# Reshaping a nanobody against a Shewanella DUF6957 domain-containing protein

Target sequence: MTEKLAQQAEITAELFSLEGIPTAYGCRMDDIEQMKLHCKSIQPFKAWCVVSEWIIWIIDVPQGTPGTHPIKELVLANHIIEDGQGRFPSGGWVRTTMVIHTHHNCIFETNNTFYILVGSGNSKRLSLNEFGQKIKLFSQIY

Starting nanobody: QVQLVESGGGLVQPGRSLRLSCAASGYDIGKFNMAWYRQAPGKQRELVASISILGRTYYADSVKGRFTISRDNGKNTVYLQMNSLKPEDTAVYYCNVPQLDYWGQGTQVTVSS

Folding the sequences together gives this model.
Amino acid sequence: MTEKLAQQAEITAELFSLEGIPTAYGCRMDDIEQMKLHCKSIQPFKAWCVVSEWIIWIIDVPQGTPGTHPIKELVLANHIIEDGQGRFPSGGWVRTTMVIHTHHNCIFETNNTFYILVGSGNSKRLSLNEFGQKIKLFSQIY
Amino acid sequence: QVQLVESGGGLVQPGRSLRLSCAASGYDIGKFNMAWYRQAPGKQRELVASISILGRTYYADSVKGRFTISRDNGKNTVYLQMNSLKPEDTAVYYCNVPQLDYWGQGTQVTVSS
């Protein structure tokens, strides 16, 4: 039991790594309230979640047509500042579903949630195989 | 091998201070968020404070300005400094690692005149 927990902690630490290539995305703490208002102007009833300490996973999804790749993105955030619907506690973490739109350089929209990314953060490019391995590990832990 | 051990609880008079410690072993606290929860008899466990990997803190409104969470990664320990204690702060206090869902055994804090 204890050895399994130590191994699981080490594997989990790798899943939550923020190492990557710096991005230009993110807003300041002072901008959060304005970004919440912008989310409401786009889709007034969609949930919003303010996060920090984040990384964007950029996933290369192969296609049958040579020379084109659909790029899929999602966000892993190690710190939830505030979830507007109270679904997740502050101090928790989130891995989003796929991002469908980005607004104002800091609002990453999924089908069900606007994620407001606070502070600076990195991106990391993953192959589909690497992404699949990470998703499998999340399922085994959570 | 993985343990979270809380200490520093006790019986104190209102207005006094306590410092709780959560000593972790078997993993590196610097790679995870850490949180303090409390549970009073007959109530649900509630978040008191948290500190992120990069040092961002959160406090429940009921303790803001009175409690301070901090961490010492070199000692693999998280602290909760509790000032101006009130009878309403009486609870068992638990250390938690949100990403791992690890919990300590808890330490009792009782504030009574």

The site on this DUF6957 protein has two main parts. A helix presents L5, A9, T12, A13 and F16 to the nanobody's N terminus, CDR1 and CDR3. A strand carrying H79 and I81, together with loop residues E53, N78 and S90, faces mostly CDR2. Numbering is sequential along each chain and follows no antibody scheme.

All structures and binding effects here are computed, and none is measured. Each round mutates the baseline, meaning the best design so far.

## Round 1: L100N and Y102F

In CDR3, L100 lies against target A9 and T12, while Y102 rests on target L5 and hydrogen-bonds to its backbone. With L100N and Y102F, the modelled complex seems much more loosely bound, and both are dropped.

The variant has no reliable pose to inspect. A polar amide probably suits the helix face less well than leucine, though losing the tyrosine hydroxyl may also matter.

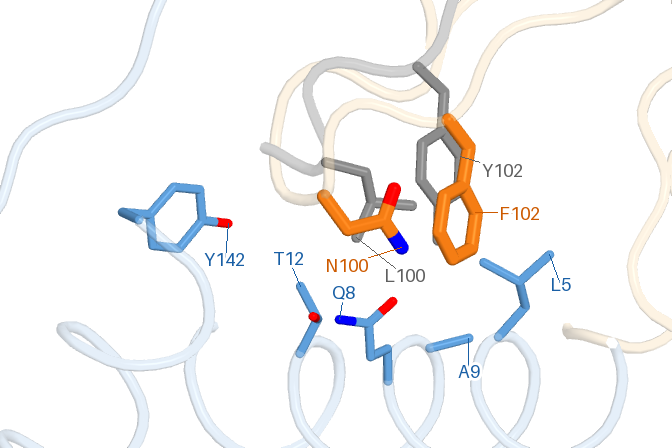
L100N and Y102F near target L5, A9 and T12, with old side chains gray, new ones orange and target residues blue. Throughout, dashed lines are the polar contacts of just the one model drawn; the discussion ignores those that don't recur across predictions.

## Round 2: S52N and G55R

The binder's S52, in CDR2, hydrogen-bonds to target E53 and leans on target H79, while G55 only grazes that glutamate. The predicted change in binding for S52N with G55R is a large decrease, so the starting design stays.

Again the nanobody cannot be placed with confidence. Both mutations add bulk, which may crowd the loop, and replacing glycine also restricts the backbone.

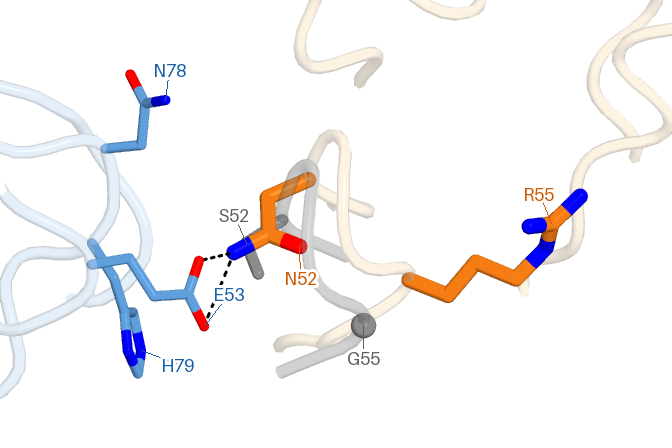
S52N and G55R beside target E53, N78 and H79.

## Round 3: G26A and P98M

G26 in CDR1 just brushes target A6, and P98 in CDR3 makes marginal contact with target G91, G92 and W93. Relative to the baseline, G26A and P98M are predicted to make a far better binder, and both carry forward.

M98 now packs against target G91, while A26 remains peripheral. Elsewhere, Q3 and Y27 settle onto target L5 and A9, respectively. Q1 and V2 give up packing on target T2 and L5, and N33 loses its bond to target G91. A flexible methionine plausibly covers the exposed glycine backbone better than proline can, but its share cannot be separated from the alanine's.

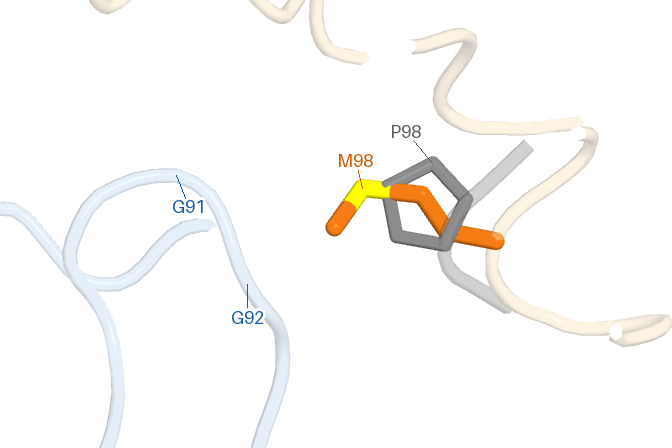
P98M beside target G91 and G92.

## Round 4: Y27D and L100Y

Y27 in CDR1 and L100 in CDR3 both sit on target A9, and the leucine also reaches target T12. In silico, the affinity of the Y27D and L100Y variant falls sharply, and the baseline stands.

No dependable pose emerges. Aspartate would put a charge against a nonpolar patch, and tyrosine may be too large for the leucine's place. Either could be responsible.

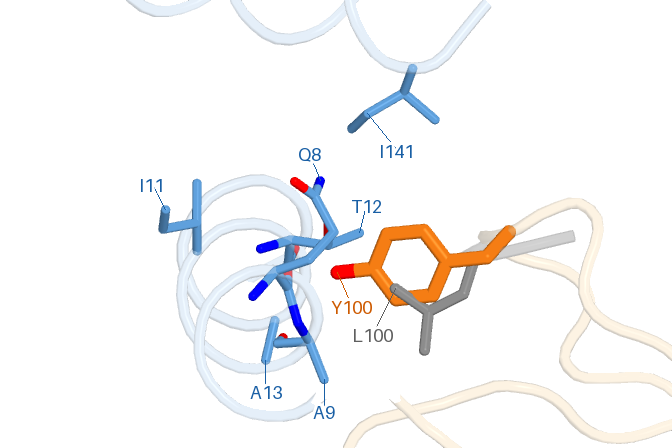
L100Y laid onto the earlier design's pose, near target Q8, A9, T12 and A13.

## Round 5: S52G and Y58I

Back in CDR2, the binder's S52 contacts target E53 and H79, and Y58 lies over target S90 and G91. The prediction suggests that the S52G and Y58I variant binds more strongly, and it becomes the baseline.

I58 packs on the target strand at H79 and I81. G52 gives up the serine's hydrogen bond, but S50 now bonds to target H79, N33 regains the backbone of target G91, and L47 meets target S90. Q3 and Y102 stop packing on target L5. My reading is that a branched aliphatic side chain suits the strand, while glycine may leave the loop room to settle.

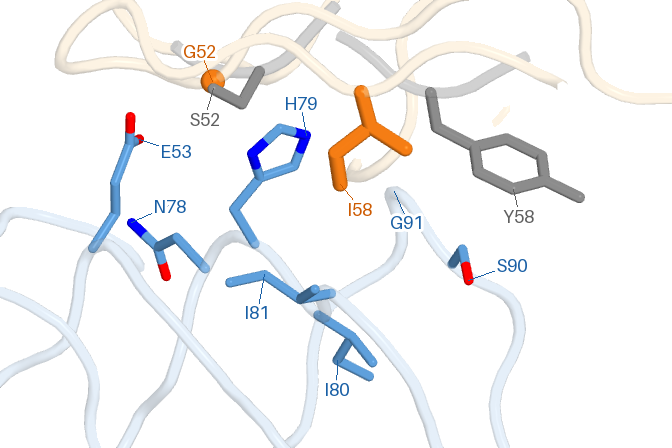
Y58I and S52G with target E53, H79, I81, S90 and G91.

## Round 6: L54R and D101K

L54 in CDR2 touches target L18 and E53 and has a backbone hydrogen bond with the latter. D101 in CDR3 has no persistent partner. With L54R and D101K, the computed complex seems more loosely bound, and neither is kept.

R54 retains the leucine's contacts and K101 finds no steady ones, so the contacts do not explain the loss. Placing a charge beside target L18 is one possible cost.

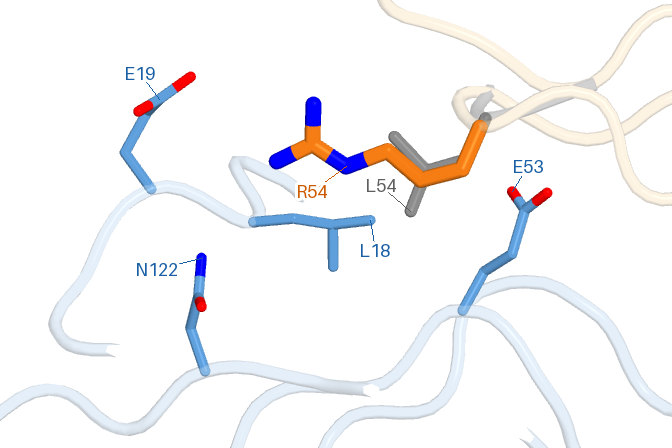
L54R near target L18, E19 and E53.

## Round 7: I53T and Y102F

I53 in CDR2 rests on target N78 and makes a backbone hydrogen bond with target E53. Y102 now only skims target L5 and Q8. For I53T with Y102F, predicted binding drops steeply, leaving the baseline unchanged.

T53 adds a hydrogen bond to target E53 but no longer packs on target N78, and R56 loses its backbone bond with target H79. F102 does pack on target L5. Disturbing CDR2 may outweigh these gains, although Y102F was also part of the loss in round 1.

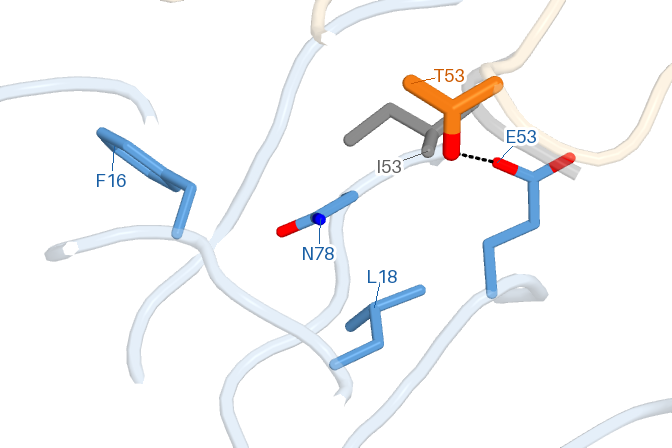
I53T among target F16, L18, E53 and N78.

## Round 8: G52T and L54H

Within CDR2, G52 scarcely reaches target E53 and H79, and L54 spans target L18 and E53. Compared with the baseline, G52T and L54H give a much poorer predicted binder and are discarded.

Both new residues hydrogen-bond to target E53, T52 packs on target H79, and I58 and Y102 pick up contacts. However, H54 no longer packs on target L18, L47 leaves target S90, and the bonds from S50 and I53 to the target disappear. The new polar contacts seem to come at the expense of a better loop fit.

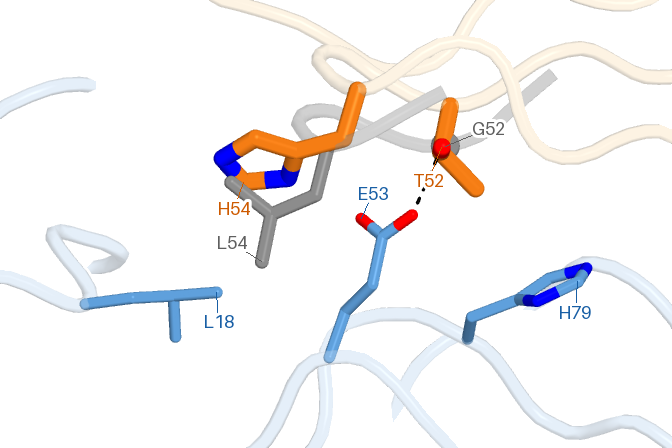
L54H and G52T beside target L18, E53 and H79.

## Round 9: I51M and I58V

I51 in CDR2 lies at the fringe of target H79, while I58 sits against target H79 and I81. The computed affinity of the I51M and I58V variant declines, so both isoleucines stay.

The contact partners are unchanged and offer no clear explanation. Valine is a carbon smaller and may cover the strand less fully, or methionine may alter the nanobody's own packing.

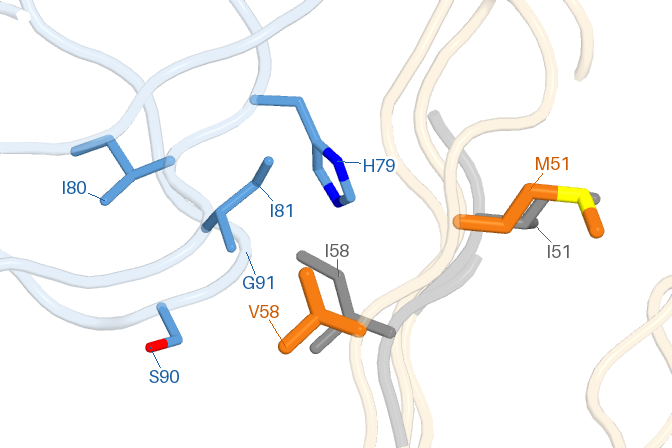
I58V and I51M near target H79, I80 and I81.

## Round 10: L54F and L100M

L54 in CDR2 contacts target L18 and E53, and L100 in CDR3 contacts target A9 and T12. In the model, the L54F and L100M variant appears to bind far less strongly than the baseline, and it is set aside.

Both replacements keep their packing partners, M100 adds target Q8, and further binder residues gather on target L5. Yet positions 54 and 55 lose their backbone bonds with target E53, R56 loses its bond with target H79, and I53 leaves target N78. The phenyl ring may push CDR2 out of place, though methionine could contribute too.

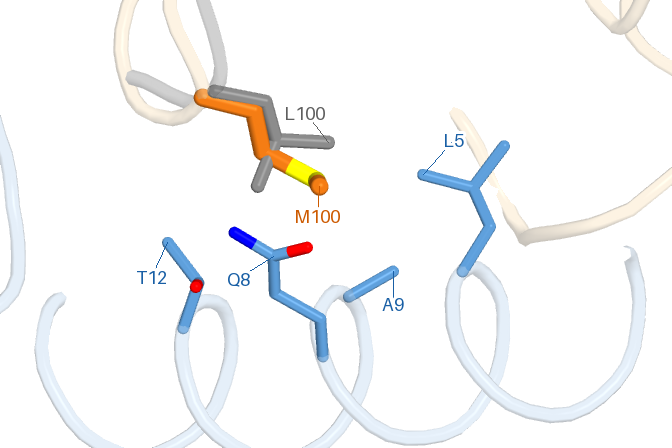
L100M alongside target L5, Q8, A9 and T12.

## Round 11: I51S and I58D

I51 lightly touches target H79, and I58 covers target H79 and I81. With I51S and I58D, the predicted complex looks much more loosely bound, and the baseline holds.

S51 has no lasting contact, and D58 trades the strand packing for a hydrogen bond to target H79. R56 also bonds to that histidine and forms a salt bridge with target E53. Meanwhile, the N33, L47 and S50 contacts gained in round 5 are lost. Polar interactions apparently make a poor substitute for nonpolar cover here.

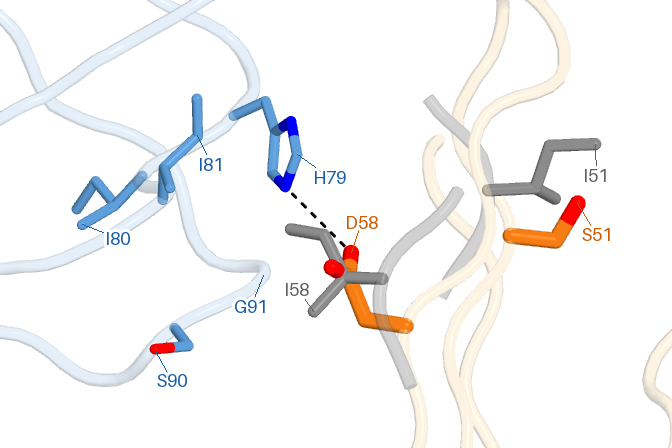
I58D and I51S with target H79, I81, S90 and G91.

## Round 12: I58N and L100E

I58 meets the target strand at H79 and I81, and L100 meets the target helix at A9 and T12. The expected effect of I58N with L100E is a large decrease in binding, and neither goes forward.

There is no trustworthy pose. The likely cause is that both parts of the site lose hydrophobic packing at once.

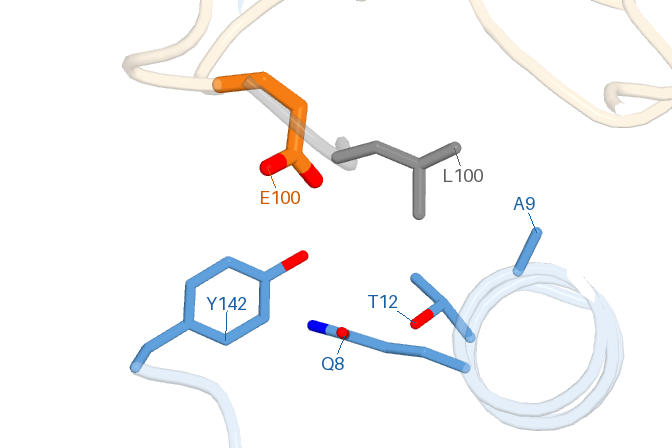
L100E laid onto the earlier design's pose, near target Q8, A9, T12 and Y142.

## Round 13: S50L and I51Q

At the start of CDR2, S50 hydrogen-bonds to target H79, which I51 only brushes. Relative to the baseline, S50L and I51Q are predicted to make a far poorer binder, and both are rejected.

The pose is too uncertain to read. Leucine cannot make the serine's side-chain bond and needs more room, while glutamine may weaken the loop's hydrophobic support.

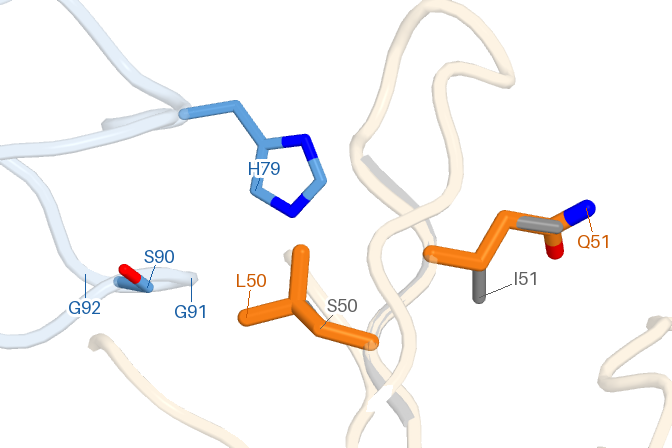
S50L and I51Q laid onto the earlier design's pose, beside target H79, S90, G91 and G92.

## Round 14: R56S and D101K

R56 in CDR2 reaches target M29 and has backbone hydrogen bonds with target E53 and H79. D101 in CDR3 has no steady contact. In silico, affinity improves with R56S and D101K, and this variant becomes the baseline.

S56 hydrogen-bonds to the target's S52, E53 and H79, and packs against that glutamate while keeping the backbone bond to it. K101 lies on target Y142. A short hydroxyl side chain probably fits this polar cluster better than arginine does. D101K also appeared in the losing pair of round 6, which points toward the serine, but neither is tested alone.

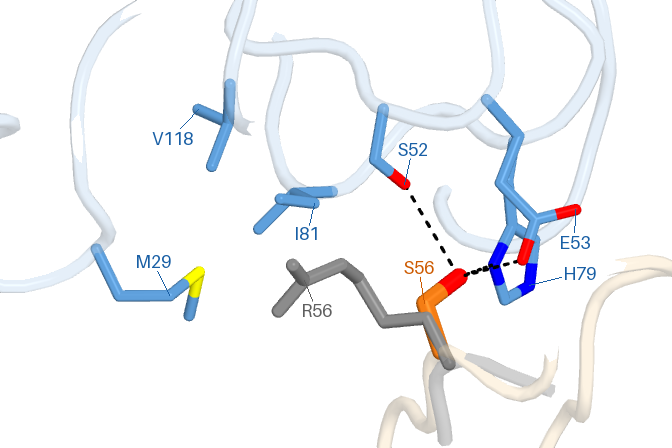
R56S among target M29, S52, E53 and H79.

## Round 15: G52S and I53L

G52 makes only glancing contact with target E53 and H79, and I53 has a backbone hydrogen bond with target E53. The G52S and I53L variant seems, by prediction, to bind less strongly than the baseline, and is not kept.

The restored serine again bonds to target E53 and packs on target H79, and S56, Q99 and K101 gain contacts. But positions 53 and 55 lose their backbone bonds with target E53, S50 loses target H79, and L47 leaves target S90. The resemblance to round 8 suggests that a side chain at binder position 52 displaces its neighbours.

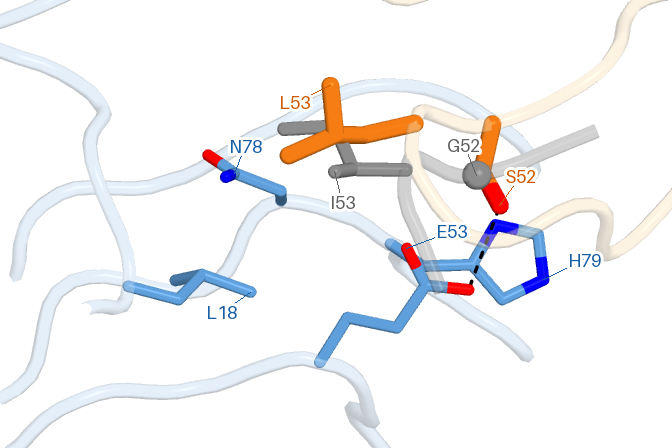
G52S and I53L near target L18, E53, N78 and H79.

## The final design

The best design is the round 14 variant, carrying G26A, S52G, R56S, Y58I, P98M and D101K. It is predicted to bind far better than the starting nanobody, and its interface is modelled with confidence.

Final sequence: QVQLVESGGGLVQPGRSLRLSCAASAYDIGKFNMAWYRQAPGKQRELVASIGILGSTIYADSVKGRFTISRDNGKNTVYLQMNSLKPEDTAVYYCNVMQLKYWGQGTQVTVSS

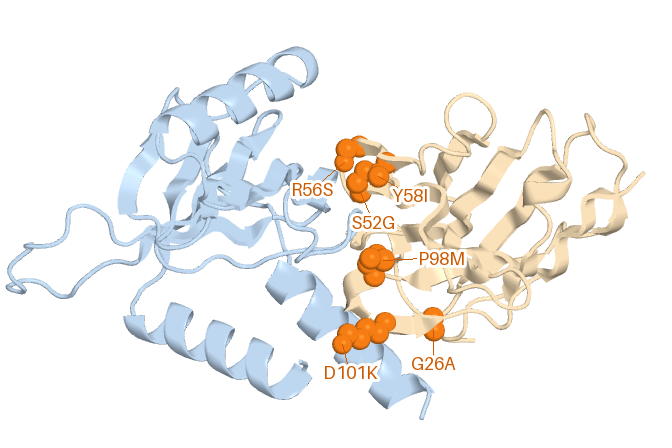
The whole final complex, with the target pale blue, the binder pale orange and side chains that differ from the start as orange spheres.

## What this target wants from a binder

Because the mutations come in pairs, preferences at single positions are inferences. Around target E53 and H79, the predictions favor small CDR2 residues: serines at 50 and 56 for hydrogen bonds, and glycines at 52 and 55. They favor aliphatic residues alongside these, namely I53, L54 against target L18, and I58 against target H79 and I81. N33 bonds to the backbone of target N78 and G91, and L47 covers target S90.

On the helix, the predictions favor nonpolar cover of target A9, T12 and A13 by Y27, F32 and L100. Every variant that replaces L100 fares far worse. The rest of CDR3 offers long, flexible side chains, with M98 on target G91, Q99 on target F16 and K101 on target Y142.

The predictions argue against polar or charged residues at binder positions 58 and 100, added bulk at 50 and 52, and aromatic or charged residues at 54. They also discourage gaining a side-chain hydrogen bond at the cost of CDR2's packing or backbone bonds.